The target was the copper chaperone PCu(A)C from Alphaproteobacteria, and the sequence used may represent one domain of the protein.

Target sequence: MIRAALFSLALIASPAFAQDDHSDEHHEEHEHEDHDEHVAQANGVRAIHAWANATDASGALVYVDIENGSDALVTLIGAETEIAATAEIVGLENTGGELTFTAIPALPIPAGADMVFAPNGLAIALSDLSAPLAEGEHFDLELEFETFHLDLEVEIESPTATQHSHAGHNH

The binder was a minibinder of 83 residues, with this starting sequence: LTFFRMPGNKELKKKLKKFMEEKFNEVKKKYPSLDLELPFLYSEKKNKIWVFVFEPKNKEELFKKVKKEMKKYFDEFKKKIKQ

In silico complex, binder last:
């Protein structure tokens, strides 16, 4: 049920001591729920907790959890961002016993499925970054699907992070 | 996520899909206690065919064997087409 409704008004202590519980709950708990603002959604598709490592290099990998909550197959065909000349979907390919990252021009995501972009798997590869990625900052990324786009914010994590720091647990 | 890749067009993709589905039905008979669904999706762009393999949760060890066999059949199909 609605968490905010549980705490938002008349929550606690008497306002007689006293009347303004409404003013105190006015945003704190609801704003903590909104800390999951790294969730972008459209057309039943969600992009959750997008992140990248901080780096001084000219390229970077962006990771994100994509949930297709719709009843139809959707196809991710690309990405764009103002901070890089190109953004491509990439994945590991095993060719003759060697693992290489290769571009994936169209990635189908089945109805009801999750597609996890994580280190050593799928990623959005950014090339020719316009500036270094500094830890604690963020940037915008647009995911391009065949029939719609999804705008999301990418958090820049430490150079050695292996997951988004606000993923709801510290694993 | 695992994927296989080969040169090809829309028509070859249809042939590959049929072949892989037939071989998957054969392979899954070796594992009758598993209720495996067809784990392949296909895309085709710029004269390449991509086969994406969706691995089931909590069946990684057994599915590894299935994936290895299906990779072998994919390679056989790819080799035949080059001839």
């Amino acid at each position: 049920m609605i968490r905010a409704a549980l705490f938002s008004l008349a929550l606690i202590a008497s306002p007689a001591f006293a009347q303004d519980d409404h003013s105190d709950e006015h945003h704190e708990e609801h704003e903590h729920e909104d800390h999951d603002e790294h969730v972008a959604q459209a057309n039943g598709v969600r992009a959750i907790h997008a992140w990248a490592n901080a780096t001084d290099a000219s390229g970077a990998l962006v990771y994100v959890d994509i949930e297709n909550g719709s009843d139809a197959l959707v196809t991710l065909i690309g990405a764009e961002t103002e901070i890089a000349a190109t953004a491509e979907i990439v994945g590991l390919e095993n060719t003759g016993g060697e693992l290489t990252f290769t571009a994936i021009p169209a990635l189908p995501i089945p109805a009801g499925a999750d597609m996890v972009f994580a280190p050593n798997g799928l990623a959005i590869a950014l090339s020719d970054l316009s500036a270094p990625l500094a830890e604690g900052e963020h940037f915008d990324l647009e995911l391009e699907f065949e029939t719609f786009h999804l705008d999301l914010e990418v958090e820049i994590e430490s150079p050695t992070a292996t997951q988004h720091s606000h993923a709801g647990h510290n694993h | 996520l695992t994927f296989f890749r080969m040169p090809g067009n829309k028509e070859l993709k249809k042939k590959l899909k049929k072949f892989m589905e037939e071989k998957f039905n054969e392979v899954k008979k070796k594992y009758p206690s598993l209720d495996l669904e067809l784990p392949f999706l296909y895309s085709e762009k710029k004269n390449k065919i991509w086969v994406f393999v969706f691995e089931p949760k909590n069946k990684e060890e057994l599915f590894k064997k299935v994936k290895k066999e299906m990779k072998k059949y994919f390679d056989e199909f790819k080799k035949k087409i080059k001839q």

The site on the target comprised strand residues G91, L92, E93, T102, A103, L107, P108, A113, D114, M115 and L122, together with loop residues I104, P105, A106 and P110. All structures and binding effects described here were computed, and none was measured. Each candidate was made by mutating the running best, at first the starting design, which could not be placed on the target with confidence.

## Candidate 1: S43D

With S43D, the binder was predicted to bind far more strongly. A defined pose emerged, in which D43, on the binder's third strand, rested against P105 in a target loop. Proline offers no charge to pair with a carboxylate, so this contact alone did not explain so large a gain. The mutation became part of the running best.

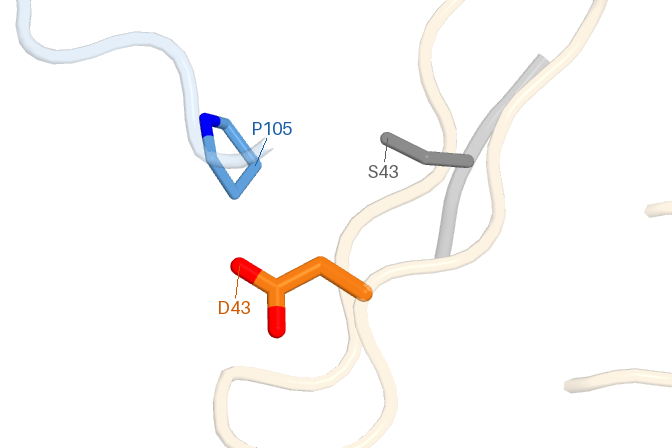
S43D beside target P105, with the old binder laid onto the new pose; in the close-ups the old side chain is gray, the new one orange and the target's residues blue. These views use one predicted model apiece and draw its polar contacts as dashes; some don't hold up in repeat predictions, and the text doesn't count them.

## Candidate 2: F3L

F3L appeared detrimental to predicted binding. On the binder's first strand, F3 had lain across target G91, E93 and I104, whereas leucine only grazed I104. Glycine leaves room on a strand's surface, which a broad ring probably covered better than a shorter, branched side chain. A new contact between binder P39 and target L73 did not make up the loss, and F3 was retained.

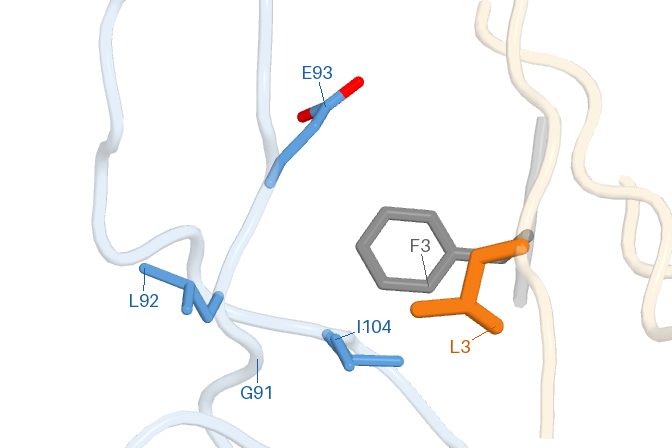
F3L with target G91, L92, E93 and I104.

## Candidate 3: K48T

Were the binder to take on K48T, the expected result was an improvement in binding. Neither residue at this position on the fourth strand touched the target consistently, so the contacts gave no explanation. Threonine is well suited to β-strands and may have steadied the binder's own sheet. K48T joined S43D in the running best.

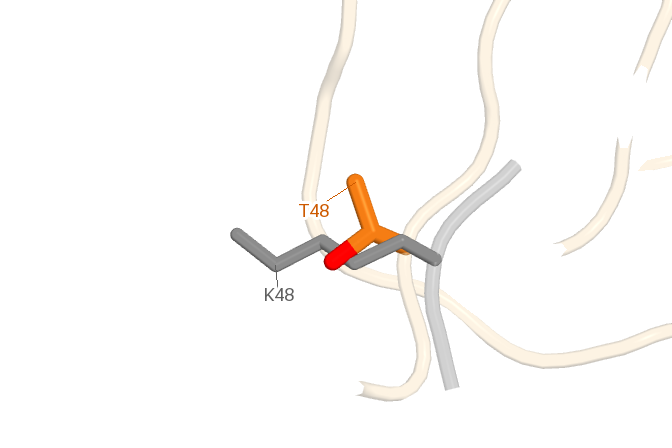
K48T, with no target residue near enough to be drawn.

## Candidate 4: F54Y and P56F

Given F54Y and P56F together, the binder was predicted to bind more strongly. F54, on the fourth strand, had touched target P108, I109, P110, A113 and M115. Tyrosine stayed against P110 and M115 and formed a hydrogen bond to the backbone of P108. In the following loop, P56 had made no lasting contact, but phenylalanine reached target A113 and M115.

Elsewhere, binder F3 gained target T102, while binder L36, P39 and L41 lost target A113, P110 and P105, respectively. Both the hydrogen bond and the new nonpolar cover were plausible sources of the gain, and neither could be credited alone. Both mutations were carried forward.

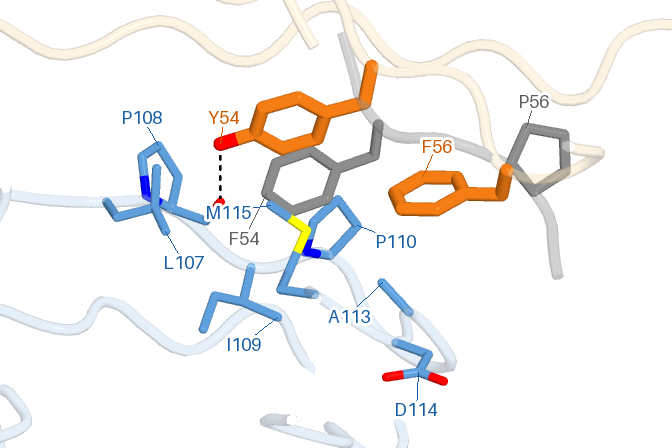
F54Y and P56F with target L107, P108, I109, P110, A113, D114 and M115.

## Candidate 5: E69D

E69D appeared inconsequential for predicted binding. The position lay on the binder's second helix, where neither acid made regular contact with the target. Shortening a side chain away from the interface while keeping its charge evidently mattered little. The running best kept E69.

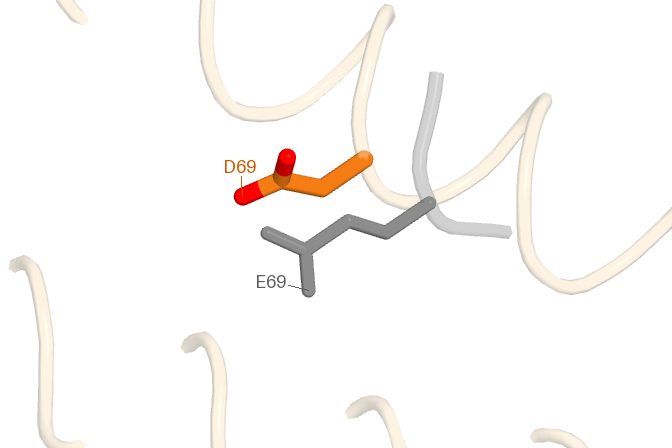
E69D, with no target residue close enough to show.

## Candidate 6: D43H

Were D43H introduced, the modelled result was a large loss of binding. Histidine met target A106 in place of P105, and the pose shifted. Binder E37 left target P110, binder P39 left P108, and binder L41 moved from A106 to P108, while binder F3 gained target L92. Since serine had also fared poorly here, the position seemed to need the particular size or charge of aspartate, and polarity alone was not enough. D43 stayed.

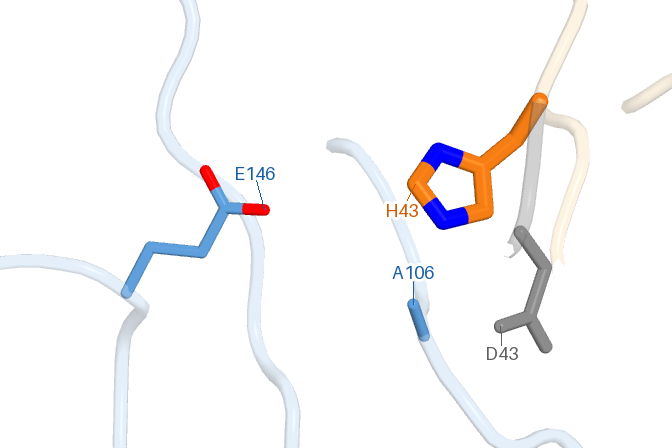
D43H with target A106 and E146, the old binder laid onto the new pose.

## Candidate 7: F52R

With F52R, the binder was expected to bind far less strongly, and no reliable pose remained. F52, on the fourth strand, had sat against target I104, L107 and P108. These nonpolar side chains offer nothing to compensate for burying a charge, which probably made arginine a poor replacement for the ring. The mutation was discarded.

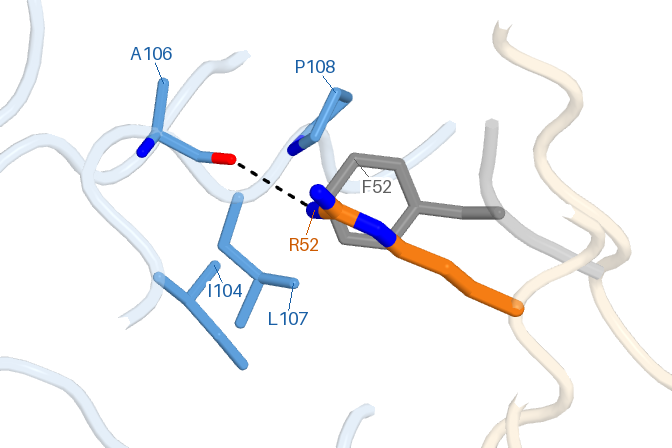
F52R with target I104, A106, L107 and P108.

## Candidate 8: L41F

L41F appeared to make little difference to predicted binding. Leucine, on the third strand, had touched target A106, and phenylalanine touched P105 as well. The position evidently had room for either nonpolar residue, but the wider contact brought no clear benefit. The running best kept L41.

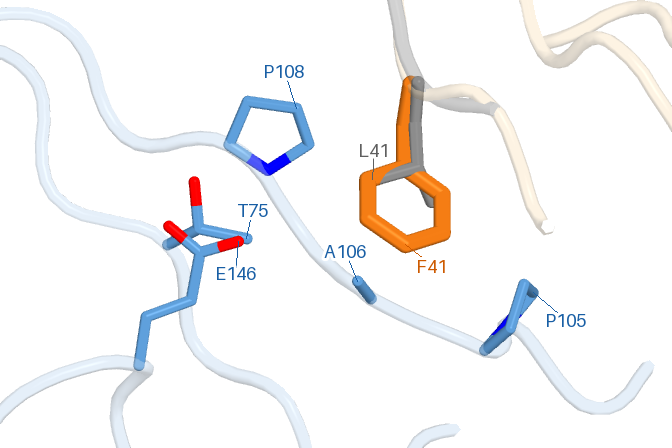
L41F with target T75, P105, A106, P108 and E146.

## Candidate 9: F3Y and F52W

Were the binder to acquire F3Y and F52W, the computed result was a large loss of binding. Y3 formed a hydrogen bond to target E93 but gave up G91, T102 and I104. W52 kept the same partners as phenylalanine, target I104, L107 and P108.

Binder F56 lost target A113 and M115, and binder E37 lost P110, while binder L1, L41 and K57 gained M115, P105 and D114, respectively. The larger rings may have disturbed a close fit, although the share due to each was unresolved. Neither was kept.

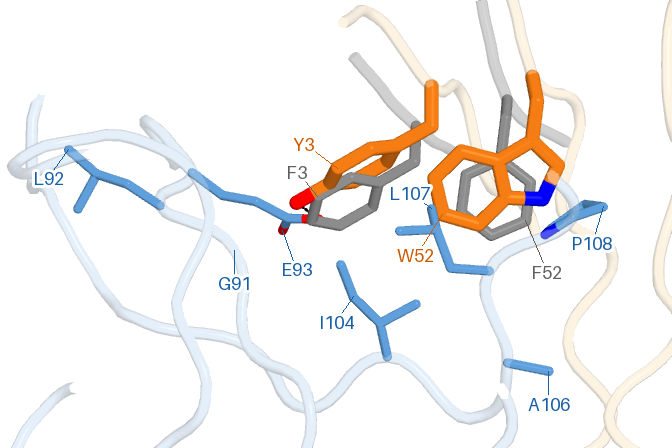
F3Y and F52W with target G91, L92, E93, I104, A106, L107 and P108.

## Candidate 10: R5H

Carrying R5H, the binder was predicted to bind far more weakly. R5, on the first strand, had formed a salt bridge with target E93, and the shorter, mostly uncharged histidine made a hydrogen bond instead. Binder F56 again lost target A113 and M115.

A new salt bridge from binder K57 to target D114 did not compensate, nor did contacts of binder L1 with target M115 and binder P39 with target P110. The reach and charge of arginine probably helped hold the whole interface in position, and R5 was retained.

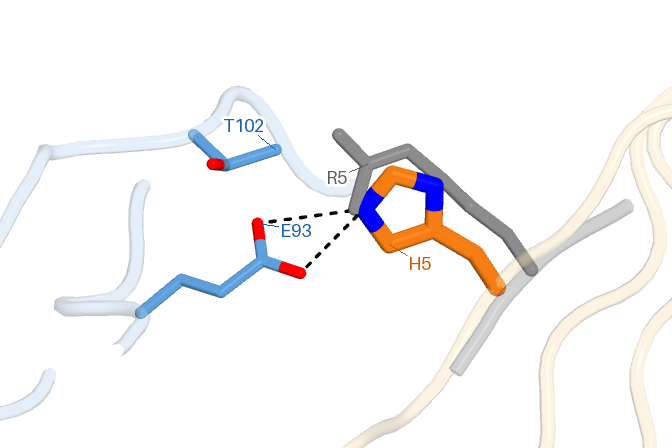
R5H with target E93 and T102.

## Candidate 11: F52L

F52L appeared highly detrimental to predicted binding. Leucine still touched target P108 but no longer reached I104 or L107. Taken with F52R, this suggested that nonpolar character was insufficient without the size and shape to span the patch. F52 remained in the running best.

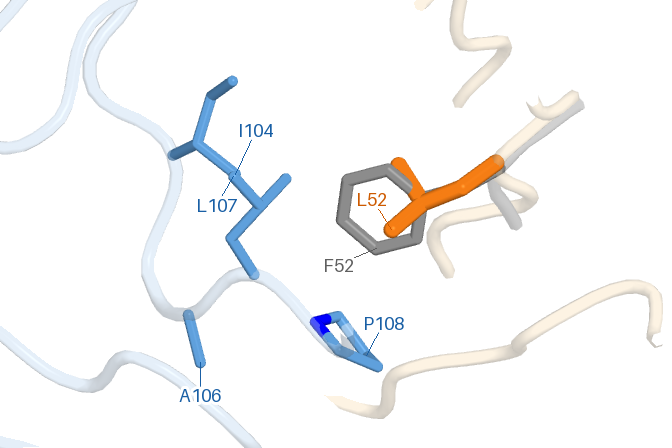
F52L with target I104, A106, L107 and P108.

## Candidate 12: F3M and F56Y

Were F3M and F56Y made together, the predicted result was much weaker binding. Methionine kept only target I104 from the surface F3 had covered, and Y56 made no persistent contact where F56 had met A113 and M115. The pose shifted, with binder P39, L41 and Y54 gaining target P110, P105 and I109, respectively.

A flexible chain at position 3 and a hydroxyl near a nonpolar patch could each have been costly, but the pairing left their effects unseparated. Both mutations were dropped.

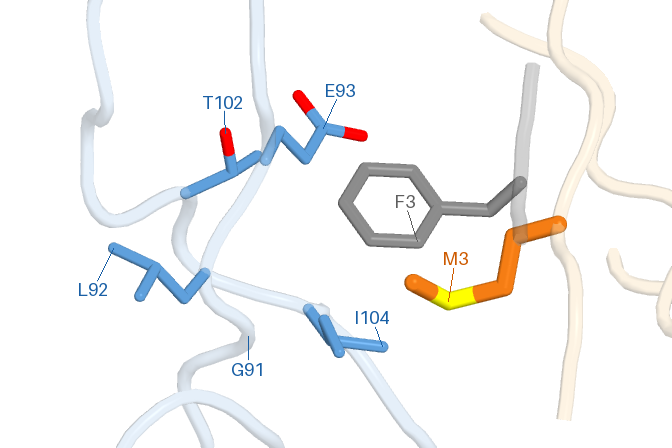
F3M with target G91, L92, E93, T102 and I104.

## Candidate 13: L1E

With L1E, the binder was predicted to bind far less strongly. Its N-terminal leucine had leaned on target L122, whereas glutamate merely brushed L92. The pose moved, and binder F56 lost target A113 and M115, although binder P39 gained P110. The leucine pairing probably secured this end of the interface in a way that a charged side chain could not. L1 was kept.

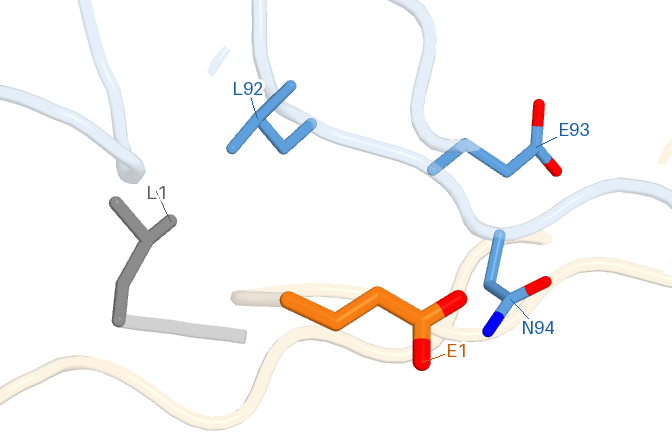
L1E with target L92, E93 and N94, the old binder laid onto the new pose.

## Candidate 14: L1E and R5W

L1E combined with R5W appeared very damaging to modelled binding. E1 found no stable partner, and W5 replaced the salt bridge to target E93 with a hydrogen bond. In the shifted pose, target T102 touched binder W50 in place of F3, binder E37 lost target P110, and binder F56 lost M115. L1E had already incurred a large predicted loss, so tryptophan's own effect was uncertain, beyond its failure to rescue the design. The running best was unchanged.

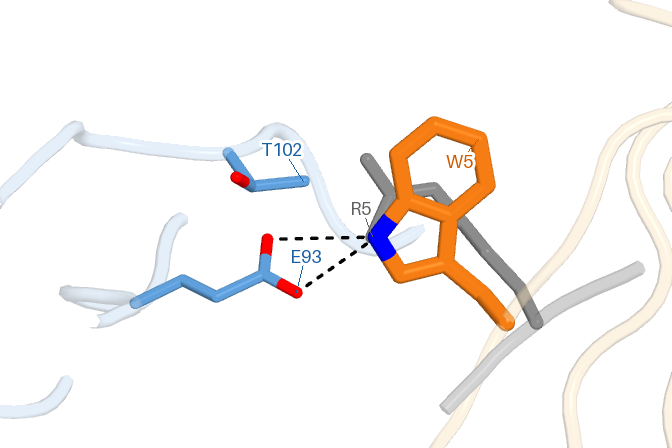
R5W with target E93 and T102.

## Candidate 15: L41K and F52P

Were the binder to take on L41K and F52P, the expected result was a large loss of binding, with no dependable pose. Lysine put a charge where leucine had met target A106. Proline removed the ring that had covered target I104, L107 and P108, and it lacks the backbone NH used in strand pairing. Given the earlier results at position 52, F52P might have sufficed for the loss, but neither mutation was tested alone. Neither was adopted.

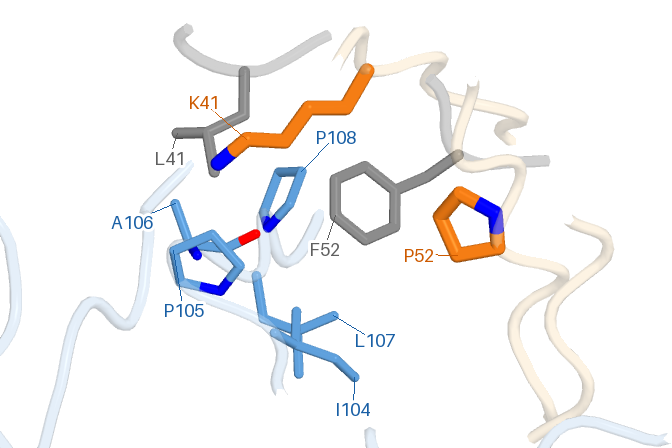
F52P and L41K with target I104, P105, A106, L107 and P108.

## Candidate 16: F3L and R5Q

With F3L and R5Q, the binder was predicted to bind much more weakly. L3 retained only target I104, and neutral Q5 made glancing contact with E93 and T102 in place of the salt bridge. The loss was larger than for F3L alone, which was consistent with a role for the charge of R5, though that earlier test had used a different running best. Both mutations were set aside.

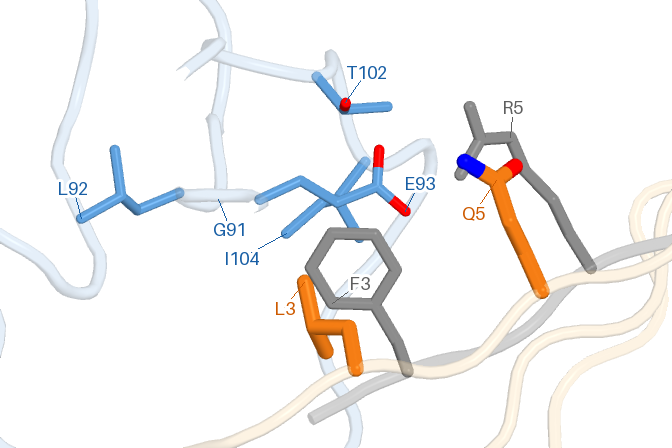
F3L and R5Q with target G91, L92, E93, T102 and I104.

## The design and its interface

The best design overall was candidate 4, carrying S43D, K48T, F54Y and P56F. It was predicted to bind far better than the starting design, and its interface was modelled with confidence.

Final sequence: LTFFRMPGNKELKKKLKKFMEEKFNEVKKKYPSLDLELPFLYDEKKNTIWVFVYEFKNKEELFKKVKKEMKKYFDEFKKKIKQ

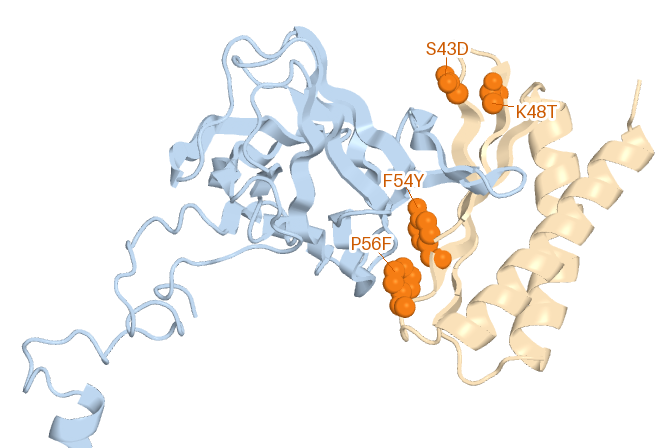
The whole final complex, with the target pale blue, the binder pale orange and the side chains that differ from the start as orange spheres.

The predictions favored a largely nonpolar binder sheet with precisely placed polar groups. Phenylalanine was preferred at binder position 3, over target G91, E93, T102 and I104, and at position 52, over I104, L107 and P108. On the first-strand side, the models favored leucine at position 1 against target L122 and arginine at position 5 to pair with E93. Y54 and F56, favored as a pair, supplied a hydrogen bond to the backbone of target P108 and cover for P110, A113 and M115.

Position 43 did best with aspartate beside target P105, and position 41 accepted leucine or phenylalanine at A106. Threonine was favored at 48 despite lacking a steady contact. Binder E37, P39 and W50 completed the interface, at target P110, P108 and the I104–P105 pair, respectively, but were never varied.

The predictions argued against shrinking the rings at 3 and 52, placing charges at 1 or 52, and trading the salt bridge at 5 for a hydrogen bond. Enlarging both rings at once was also disfavored, and new contacts elsewhere did not repay the loss of these central ones.